# Mutating a nanobody against Paenibacillus acetolactate synthase

The target is acetolactate synthase from Paenibacillus, possibly a single domain of it.

Target sequence: MMSQTFCILVNDNQDVLPRVIGVIMRRVLNIESLTWGKVEDGVNKIKVTISGDEARLSRIPLQIEKIIEVISVSLIEE

Starting nanobody, numbered sequentially along the chain: QVQLVESGGGLVQAGDSLRVSCAGSGFRFSFYPMGWFRQAPGKEREFVASILPDDSTDYADSVRGRFTISRDNAESMMYLQMNSLKPEDTAVYYCAASGTHSGDYSTVEAYTYWGQGTQVTVSS

Backbone model:
């Protein structure tokens, strides 16, 4: 069991947060913490710490980046 | 801190094979998109190959079928096997890693971390 924190920049609309959460939950991963906040007009940030199997965890950014509103998914090393 | 160090470059004859290596430290190797780029004198740094966390790969058309990218996550090593080398493959070869997933890994702008490069020279 491993954890990783990601910073996800998104174009803001009402559906993007549920879509990101859905992608994570469908992969049998656990959300340990999540913050949602505005960065600038029309752009929000999701900072999420996810735990689970390493193979699923390392690949989840590839699935999240396919969401049309997602600008980028950055790895946060702590 | 993230560090990337290339090795294995050298002088070879056209038609030869050569393997260059990239040693990574300071990050979880399996999580990062990684790639190889090259730069000949007086030219822009150009894409050679990429490998993603799901082990999918991509290659520039000029090297497809001749070069193979691979990695060993346990040893934190990435490799580029270069077969059927041509004089136009002469360049400094750089390994690169991205801390950010943005959908296109064939551009210099996609990568945040770079090695210092290893020289590959192919004589005719």
């Amino acid at each position: 069991m491993m954890s990783q924190t990601f910073c996800i920049l998104v174009n803001d609309n009402q559906d993007v947060l549920p879509r990101v959460i859905g992608v994570i939950m469908r992969r049998v991963l656990n959300i340990e913490s999540l913050t949602w906040g505005k960065v600038e007009d029309g752009v929000n940030k999701i900072k999420v710490t996810i735990s689970g199997d390493e193979a699923r965890l390392s690949r989840i950014p590839l699935q999240i980046e396919k969401i049309i509103e997602v600008i980028s998914v950055s790895l946060i090393e702590e | 801190q993230v560090q990337l160090v290339e090795s294995g470059g050298g002088l070879v004859q056209a038609g030869d094979s050569l393997r260059v290596s990239c040693a990574g430290s300071g990050f979880r190797f399996s999580f990062y998109p990684m790639g190889w780029f090259r730069q000949a004198p007086g030219k822009e740094r150009e894409f050679v190959a990429s490998i993603l966390p799901d082990d999918s790969t991509d290659y520039a058309d000029s090297v497809r079928g001749r070069f193979t990218i691979s990695r060993d996550n346990a040893e934190s090593m990435m490799y580029l096997q270069m077969n059927s080398l041509k004089p136009e493959d002469t360049a400094v070869y750089y390994c690169a890693a991205s801390g950010t997933h943005s959908g296109d890994y064939s551009t210099v702008e996609a990568y945040t971390y770079w090695g210092q490069g290893t020289q590959v020279t192919v004589s005719s």

All structures and outcomes here are computed, so every statement about binding is a prediction from a scored model of the interface.

## Design 1: S30E

S30E is predicted to bind far worse than the starting nanobody, which remains the current lead. In CDR1, the binder's Ser30 hydrogen-bonds to Glu54 on a target helix. The mutant has no reliable binding position, plausibly because glutamate replaces a small hydrogen-bond donor with a charge that repels Glu54.

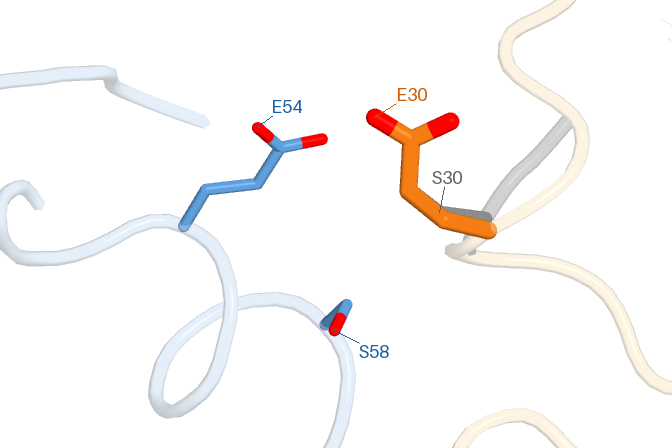
S30E overlaid on the earlier pose near target Glu54 and Ser58, with the old side chain gray, the new one orange and target residues blue. Only one of the repeated predictions is pictured each time, with dashes for its possible hydrogen bonds; the text follows the consensus of the predictions, so the two can differ.

## Design 2: F31S and T100S

Together, F31S and T100S are far inferior by the score. The binder's Phe31, in CDR1, rests against target Met2, Gln4, Leu57, Ser58 and Leu75, while its Thr100, in CDR3, hydrogen-bonds to target Ser74. The mutant cannot be placed with confidence. Losing the large ring seems the likelier cause, since serine keeps threonine's hydroxyl, but the mutations are not separated.

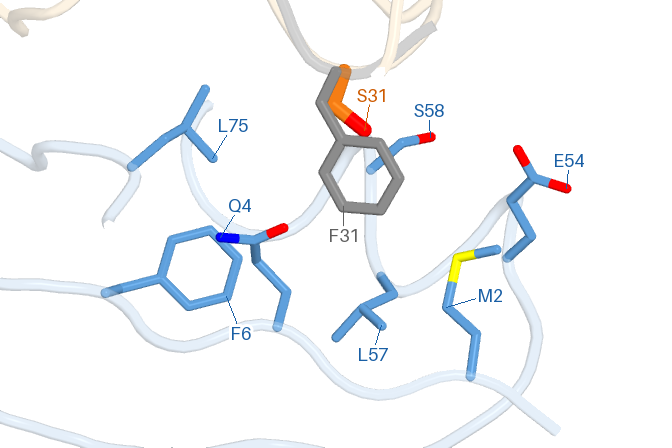
F31S overlaid on the earlier pose, among target Met2, Gln4, Leu57, Ser58 and Leu75.

## Design 3: R28T

With R28T, predicted binding is worse. Arg28 of CDR1 lies against the target's Met2 and hydrogen-bonds to Gln4 and the Ser3 backbone. Threonine only grazes Met2, Glu54 and Glu77, apparently too short to make those bonds. Extra packing by the binder's Phe31, Tyr32 and His101 does not compensate.

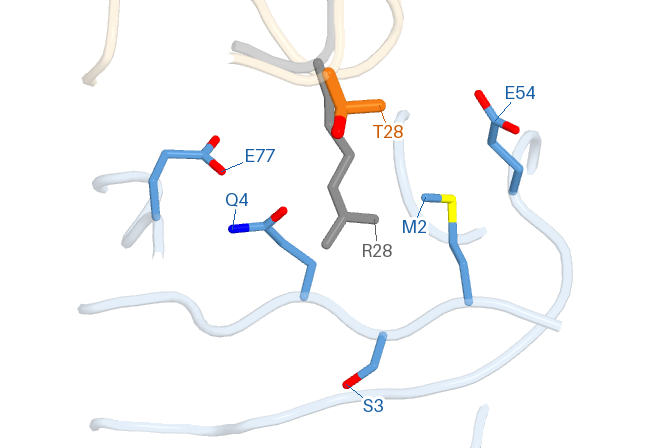
R28T beside target Met2, Ser3, Gln4, Glu54 and Glu77.

## Design 4: S102I

S102I is inferior to the current lead by the score. Ser102 of CDR3 makes only glancing contact with target Glu65 and Ile71, and isoleucine adds merely a brush with Ser72. The greasier side chain finds no firm packing, but the contacts do not explain the decline.

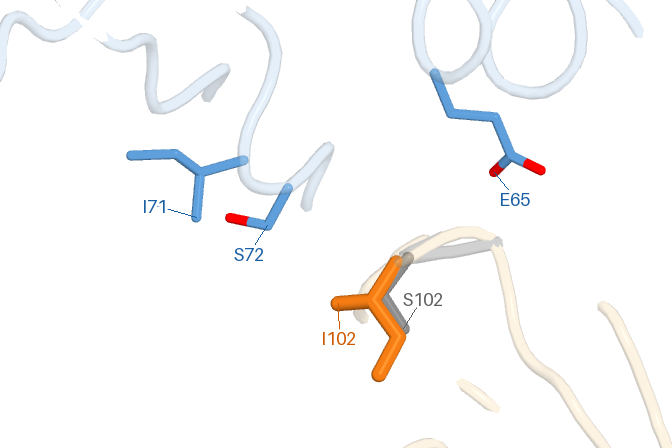
S102I near target Glu65, Ile71 and Ser72.

## Design 5: H101V

The model predicts worse binding for H101V. His101 of CDR3 sits against Pro61 and Leu62 on a target helix and forms a backbone-to-backbone hydrogen bond with target Val73. Valine keeps these contacts, and the binder's Phe31 gains one with target Phe6, but the binder's Tyr105 loses its hydrogen bond to target Glu65. The smaller, branched residue may let the loop settle differently.

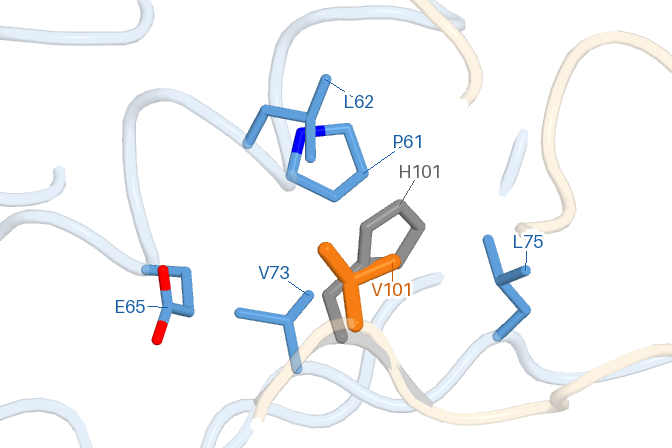
H101V with target Pro61, Leu62, Glu65, Val73 and Leu75.

## Design 6: G99F

G99F is also predicted to bind worse. Gly99 of CDR3 hydrogen-bonds through its backbone to that of Leu75, on a target strand. Phenylalanine loses this bond and only skims target Val73, Ser74 and Leu75. Having no side chain probably lets glycine bring the backbones together.

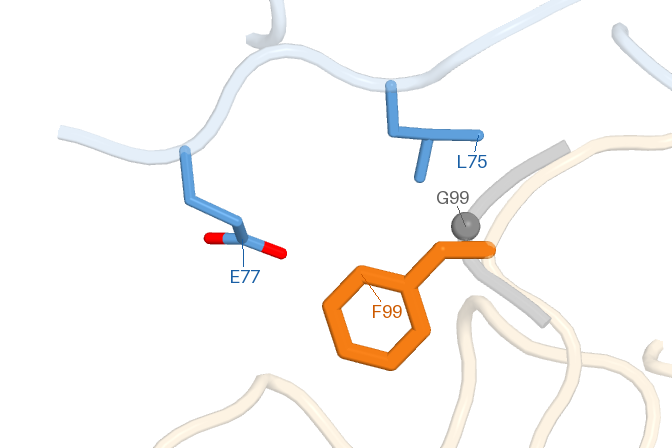
G99F next to target Leu75 and Glu77.

## Design 7: R28L

By the score, R28L is far inferior, and the modeled complex becomes uncertain. Leucine could in principle pack against target Met2, but its side chain cannot replace arginine's hydrogen bonds to Ser3 and Gln4. Together with R28T, this suggests that the position needs both length and a polar tip.

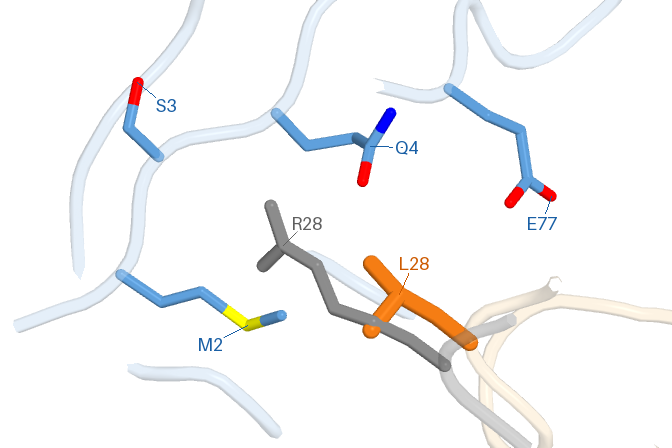
R28L near target Met2, Ser3, Gln4 and Glu77.

## Design 8: H101K

Predicted binding is far worse with H101K. The histidine ring lies on target Pro61 and Leu62, whereas the lysine mutant finds no dependable pose. A flexible, charged chain is probably costly to bury against these nonpolar residues.

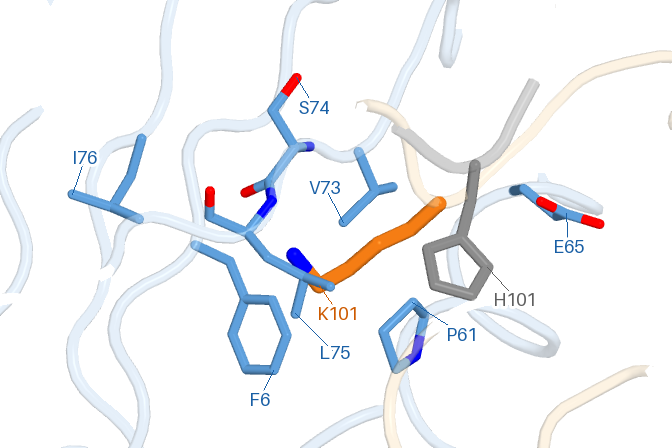
H101K overlaid on the earlier pose, near target Pro61, Glu65, Val73 and Leu75.

## Design 9: F31L and S98H

The combination of F31L and S98H is far inferior by the score, with no convincing docked arrangement. Leucine remains hydrophobic but lacks the flat face that Phe31 presents to the target around Leu57 and Leu75. Histidine adds bulk in CDR3, where Ser98 only grazes target Leu75. Either mutation could be responsible.

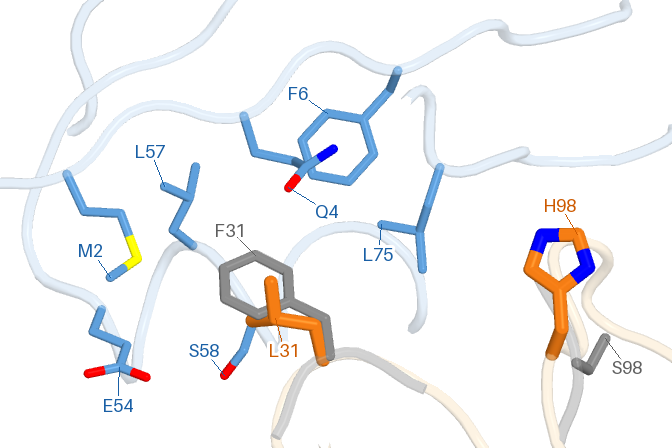
F31L and S98H overlaid on the earlier pose, with target Met2, Gln4, Leu57 and Leu75.

## Design 10: Y105R

Y105R is about level with the current lead by the score and is not carried forward. Tyr105 of CDR3 hydrogen-bonds to target Glu65, and arginine forms a salt bridge with the same residue. Either partner seems to satisfy the carboxylate, perhaps because the gain from pairing charges is offset by the cost of shedding water.

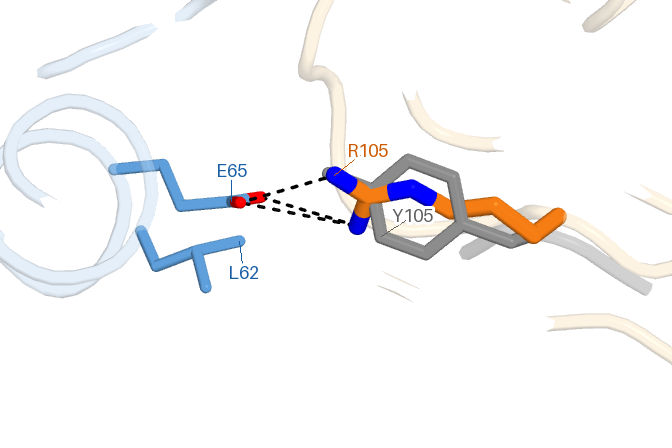
Y105R beside target Leu62 and Glu65.

## Design 11: F31I and Y105A

A nanobody carrying F31I and Y105A is predicted to bind far worse, and its placement is unresolved. Isoleucine removes the ring that spans target Met2, Leu57 and Leu75, and alanine removes the hydroxyl that bonds to target Glu65. Each replacement of Phe31 has now fared badly, though always alongside another mutation.

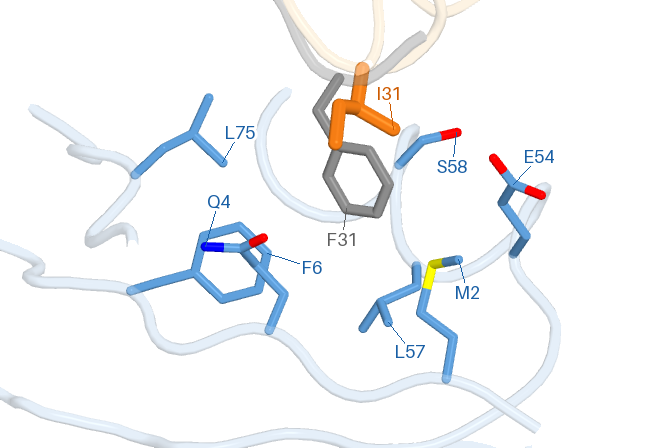
F31I overlaid on the earlier pose, among target Met2, Gln4, Leu57, Ser58 and Leu75.

## Design 12: T100N and H101F

T100N with H101F is predicted to bind far better and becomes the current lead. Asn100 preserves threonine's hydrogen bond to target Ser74. Phe101 keeps histidine's packing on target Pro61 and Leu62 and its backbone bond to Val73, and now also packs against Val73 and Leu75. In CDR2, the binder's Pro53 gains contact with target Ser58.

A larger, nonpolar ring plausibly fills the space between the target's helix and strand better than histidine, valine or lysine. The contacts point toward Phe101, but neither mutation is tested alone, so the gain belongs to the pair.

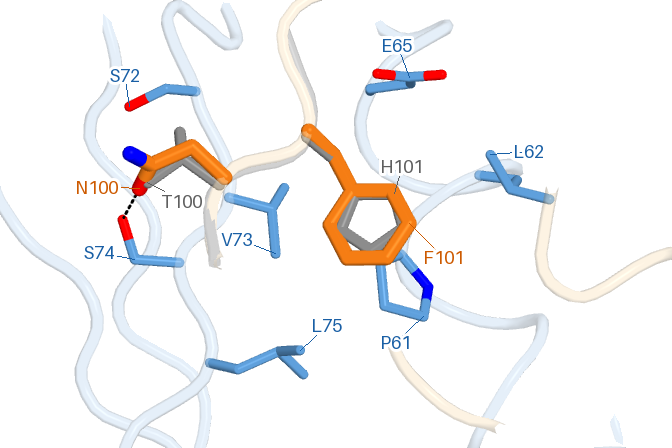
T100N and H101F with target Pro61, Leu62, Val73, Ser74 and Leu75.

## Design 13: R28T and G103R

Adding R28T and G103R gives a design that is inferior by the score. Thr28 again loses the hydrogen bonds to target Ser3 and Gln4. In CDR3, Gly103 bonds through its backbone to target Glu65, whereas Arg103 bonds to the backbone of target Glu65, Ile67 and Val70. R28T was unfavorable alone and may account for the decline, leaving the value of Arg103 open.

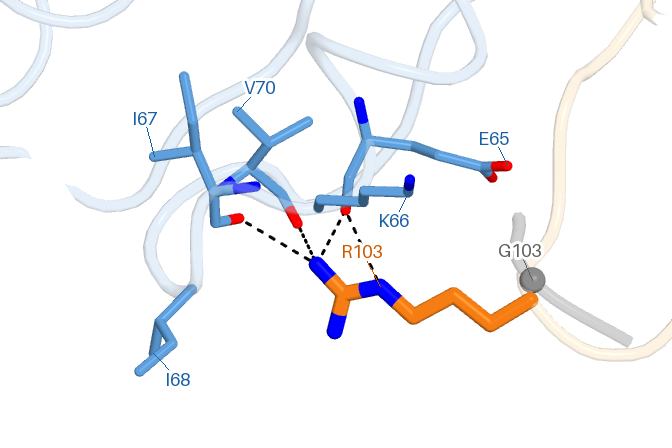
G103R near target Glu65, Lys66, Ile67, Ile68 and Val70.

## Design 14: S98T

S98T is superior by the score and joins T100N and H101F in the current lead. Neither serine nor threonine at this CDR3 position makes lasting contact with the target, so the contacts offer no explanation. Threonine's branching might steady the loop that follows it.

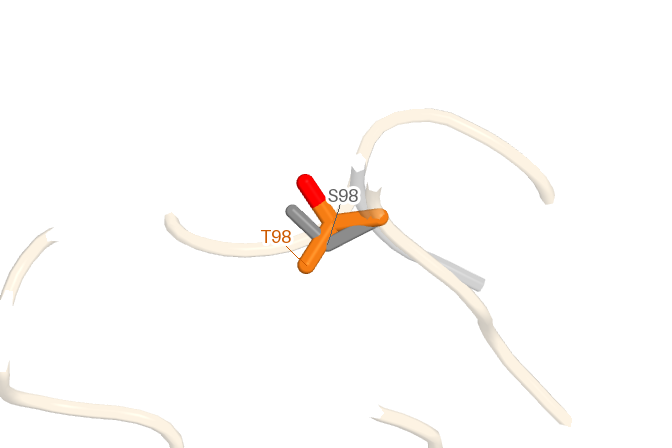
S98T, with no target residue close enough to be drawn.

## Design 15: S102D and Y105V

Predicted binding worsens when S102D and Y105V are introduced. In the current lead, the Ser102 backbone hydrogen-bonds to target Glu65, and Tyr105 both bonds to and leans on that glutamate. Asp102 instead lies against target Ser72, while Val105 makes no stable contact. Losing these partners for Glu65 and adding a negative charge nearby could both contribute.

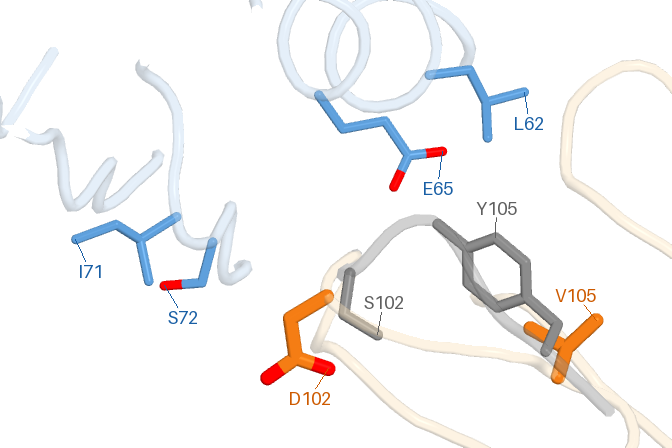
S102D and Y105V with target Leu62, Glu65, Ile71 and Ser72.

## Design 16: L52F

L52F is predicted to bind worse than the current lead. Leu52 of CDR2 rests on target Leu62, and phenylalanine does the same without reaching anything new. The contacts do not account for the drop, though the ring may fit less comfortably.

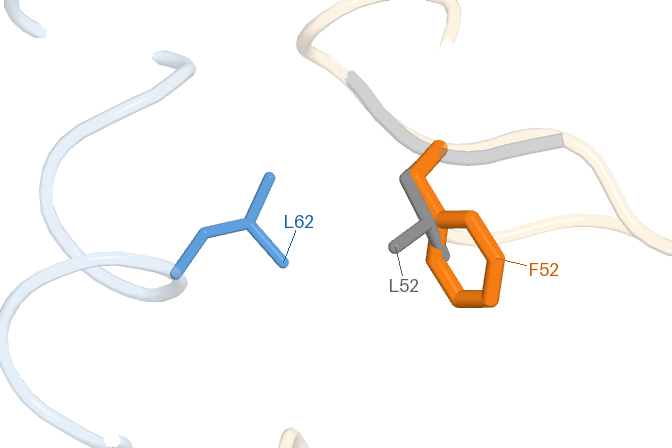
L52F against target Leu62.

## Design 17: F101Q

The score rates F101Q far inferior, and the model no longer settles on a trustworthy complex. Glutamine puts a polar amide where the ring packs against target Pro61, Leu62, Val73 and Leu75. Asn100 is still present, so this single mutation supports the importance of Phe101 in the current lead.

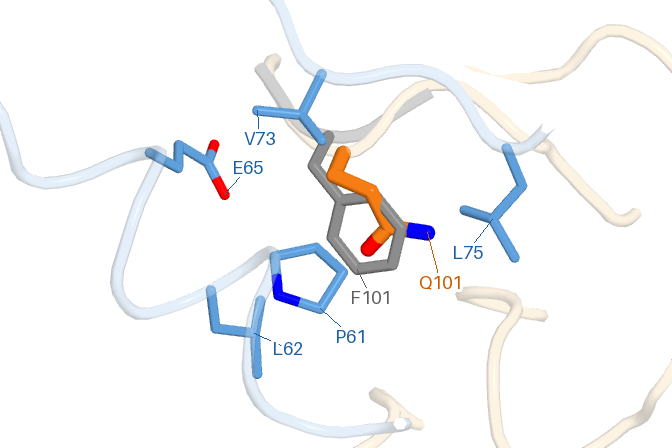
F101Q among target Pro61, Leu62, Glu65, Val73 and Leu75.

## Design 18: Y32N and P53K

With Y32N and P53K, the nanobody is predicted to bind far worse and has no well-defined position on the target. Tyr32 of CDR1 lies on target Leu75 and hydrogen-bonds to Glu77, a span probably too long for asparagine. Pro53 fits against target Ser58 and Leu62, where lysine would bring a positive charge near Arg59. The separate effects are unknown.

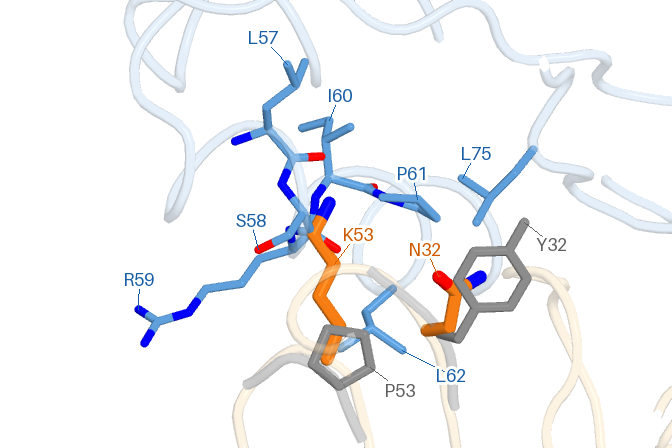
Y32N and P53K overlaid on the earlier pose, with target Ser58, Arg59, Leu62 and Leu75.

## The final nanobody and what the target favors

Design 14 is the best overall. It carries S98T, T100N and H101F, has a confidently modeled interface, and is predicted to bind far better than the starting nanobody.

Final sequence: QVQLVESGGGLVQAGDSLRVSCAGSGFRFSFYPMGWFRQAPGKEREFVASILPDDSTDYADSVRGRFTISRDNAESMMYLQMNSLKPEDTAVYYCAATGNFSGDYSTVEAYTYWGQGTQVTVSS

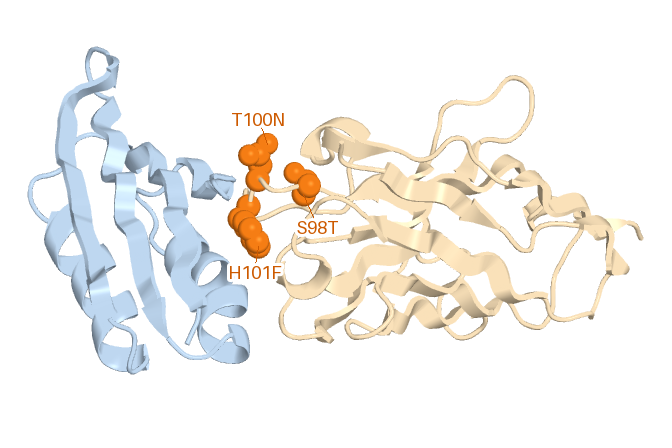
The final complex, with the target pale blue, the binder pale orange and the side chains that differ from the start as orange spheres.

The predictions favor aromatic rings on the nonpolar surface between the target's helix and strands. The binder's Phe101 covers target Pro61, Leu62, Val73 and Leu75. Its Phe31 covers the patch around target Met2, Leu57 and Leu75, although the evidence there comes only from paired mutations. Leu52, Pro53 and Asp54 of CDR2 complete the packing around target Leu62.

They also favor a CDR3 that runs close along the target strand, with Gly99 and Phe101 making backbone bonds to target Leu75 and Val73, Asn100 bonding to target Ser74, and threonine at binder position 98. Around this core, they favor well-placed hydrogen-bond donors on the binder: Arg28 for Ser3 and Gln4, Ser30 for Glu54, Tyr32 for Glu77, and tyrosine or arginine at 105 for Glu65.

The changes to avoid, by these predictions, are a shorter or nonpolar side chain at binder position 28, an acid at 30, bulk at 99, and a small, charged or flexible polar residue at 101. Larger hydrophobic side chains at 52 and 102 are also disfavored.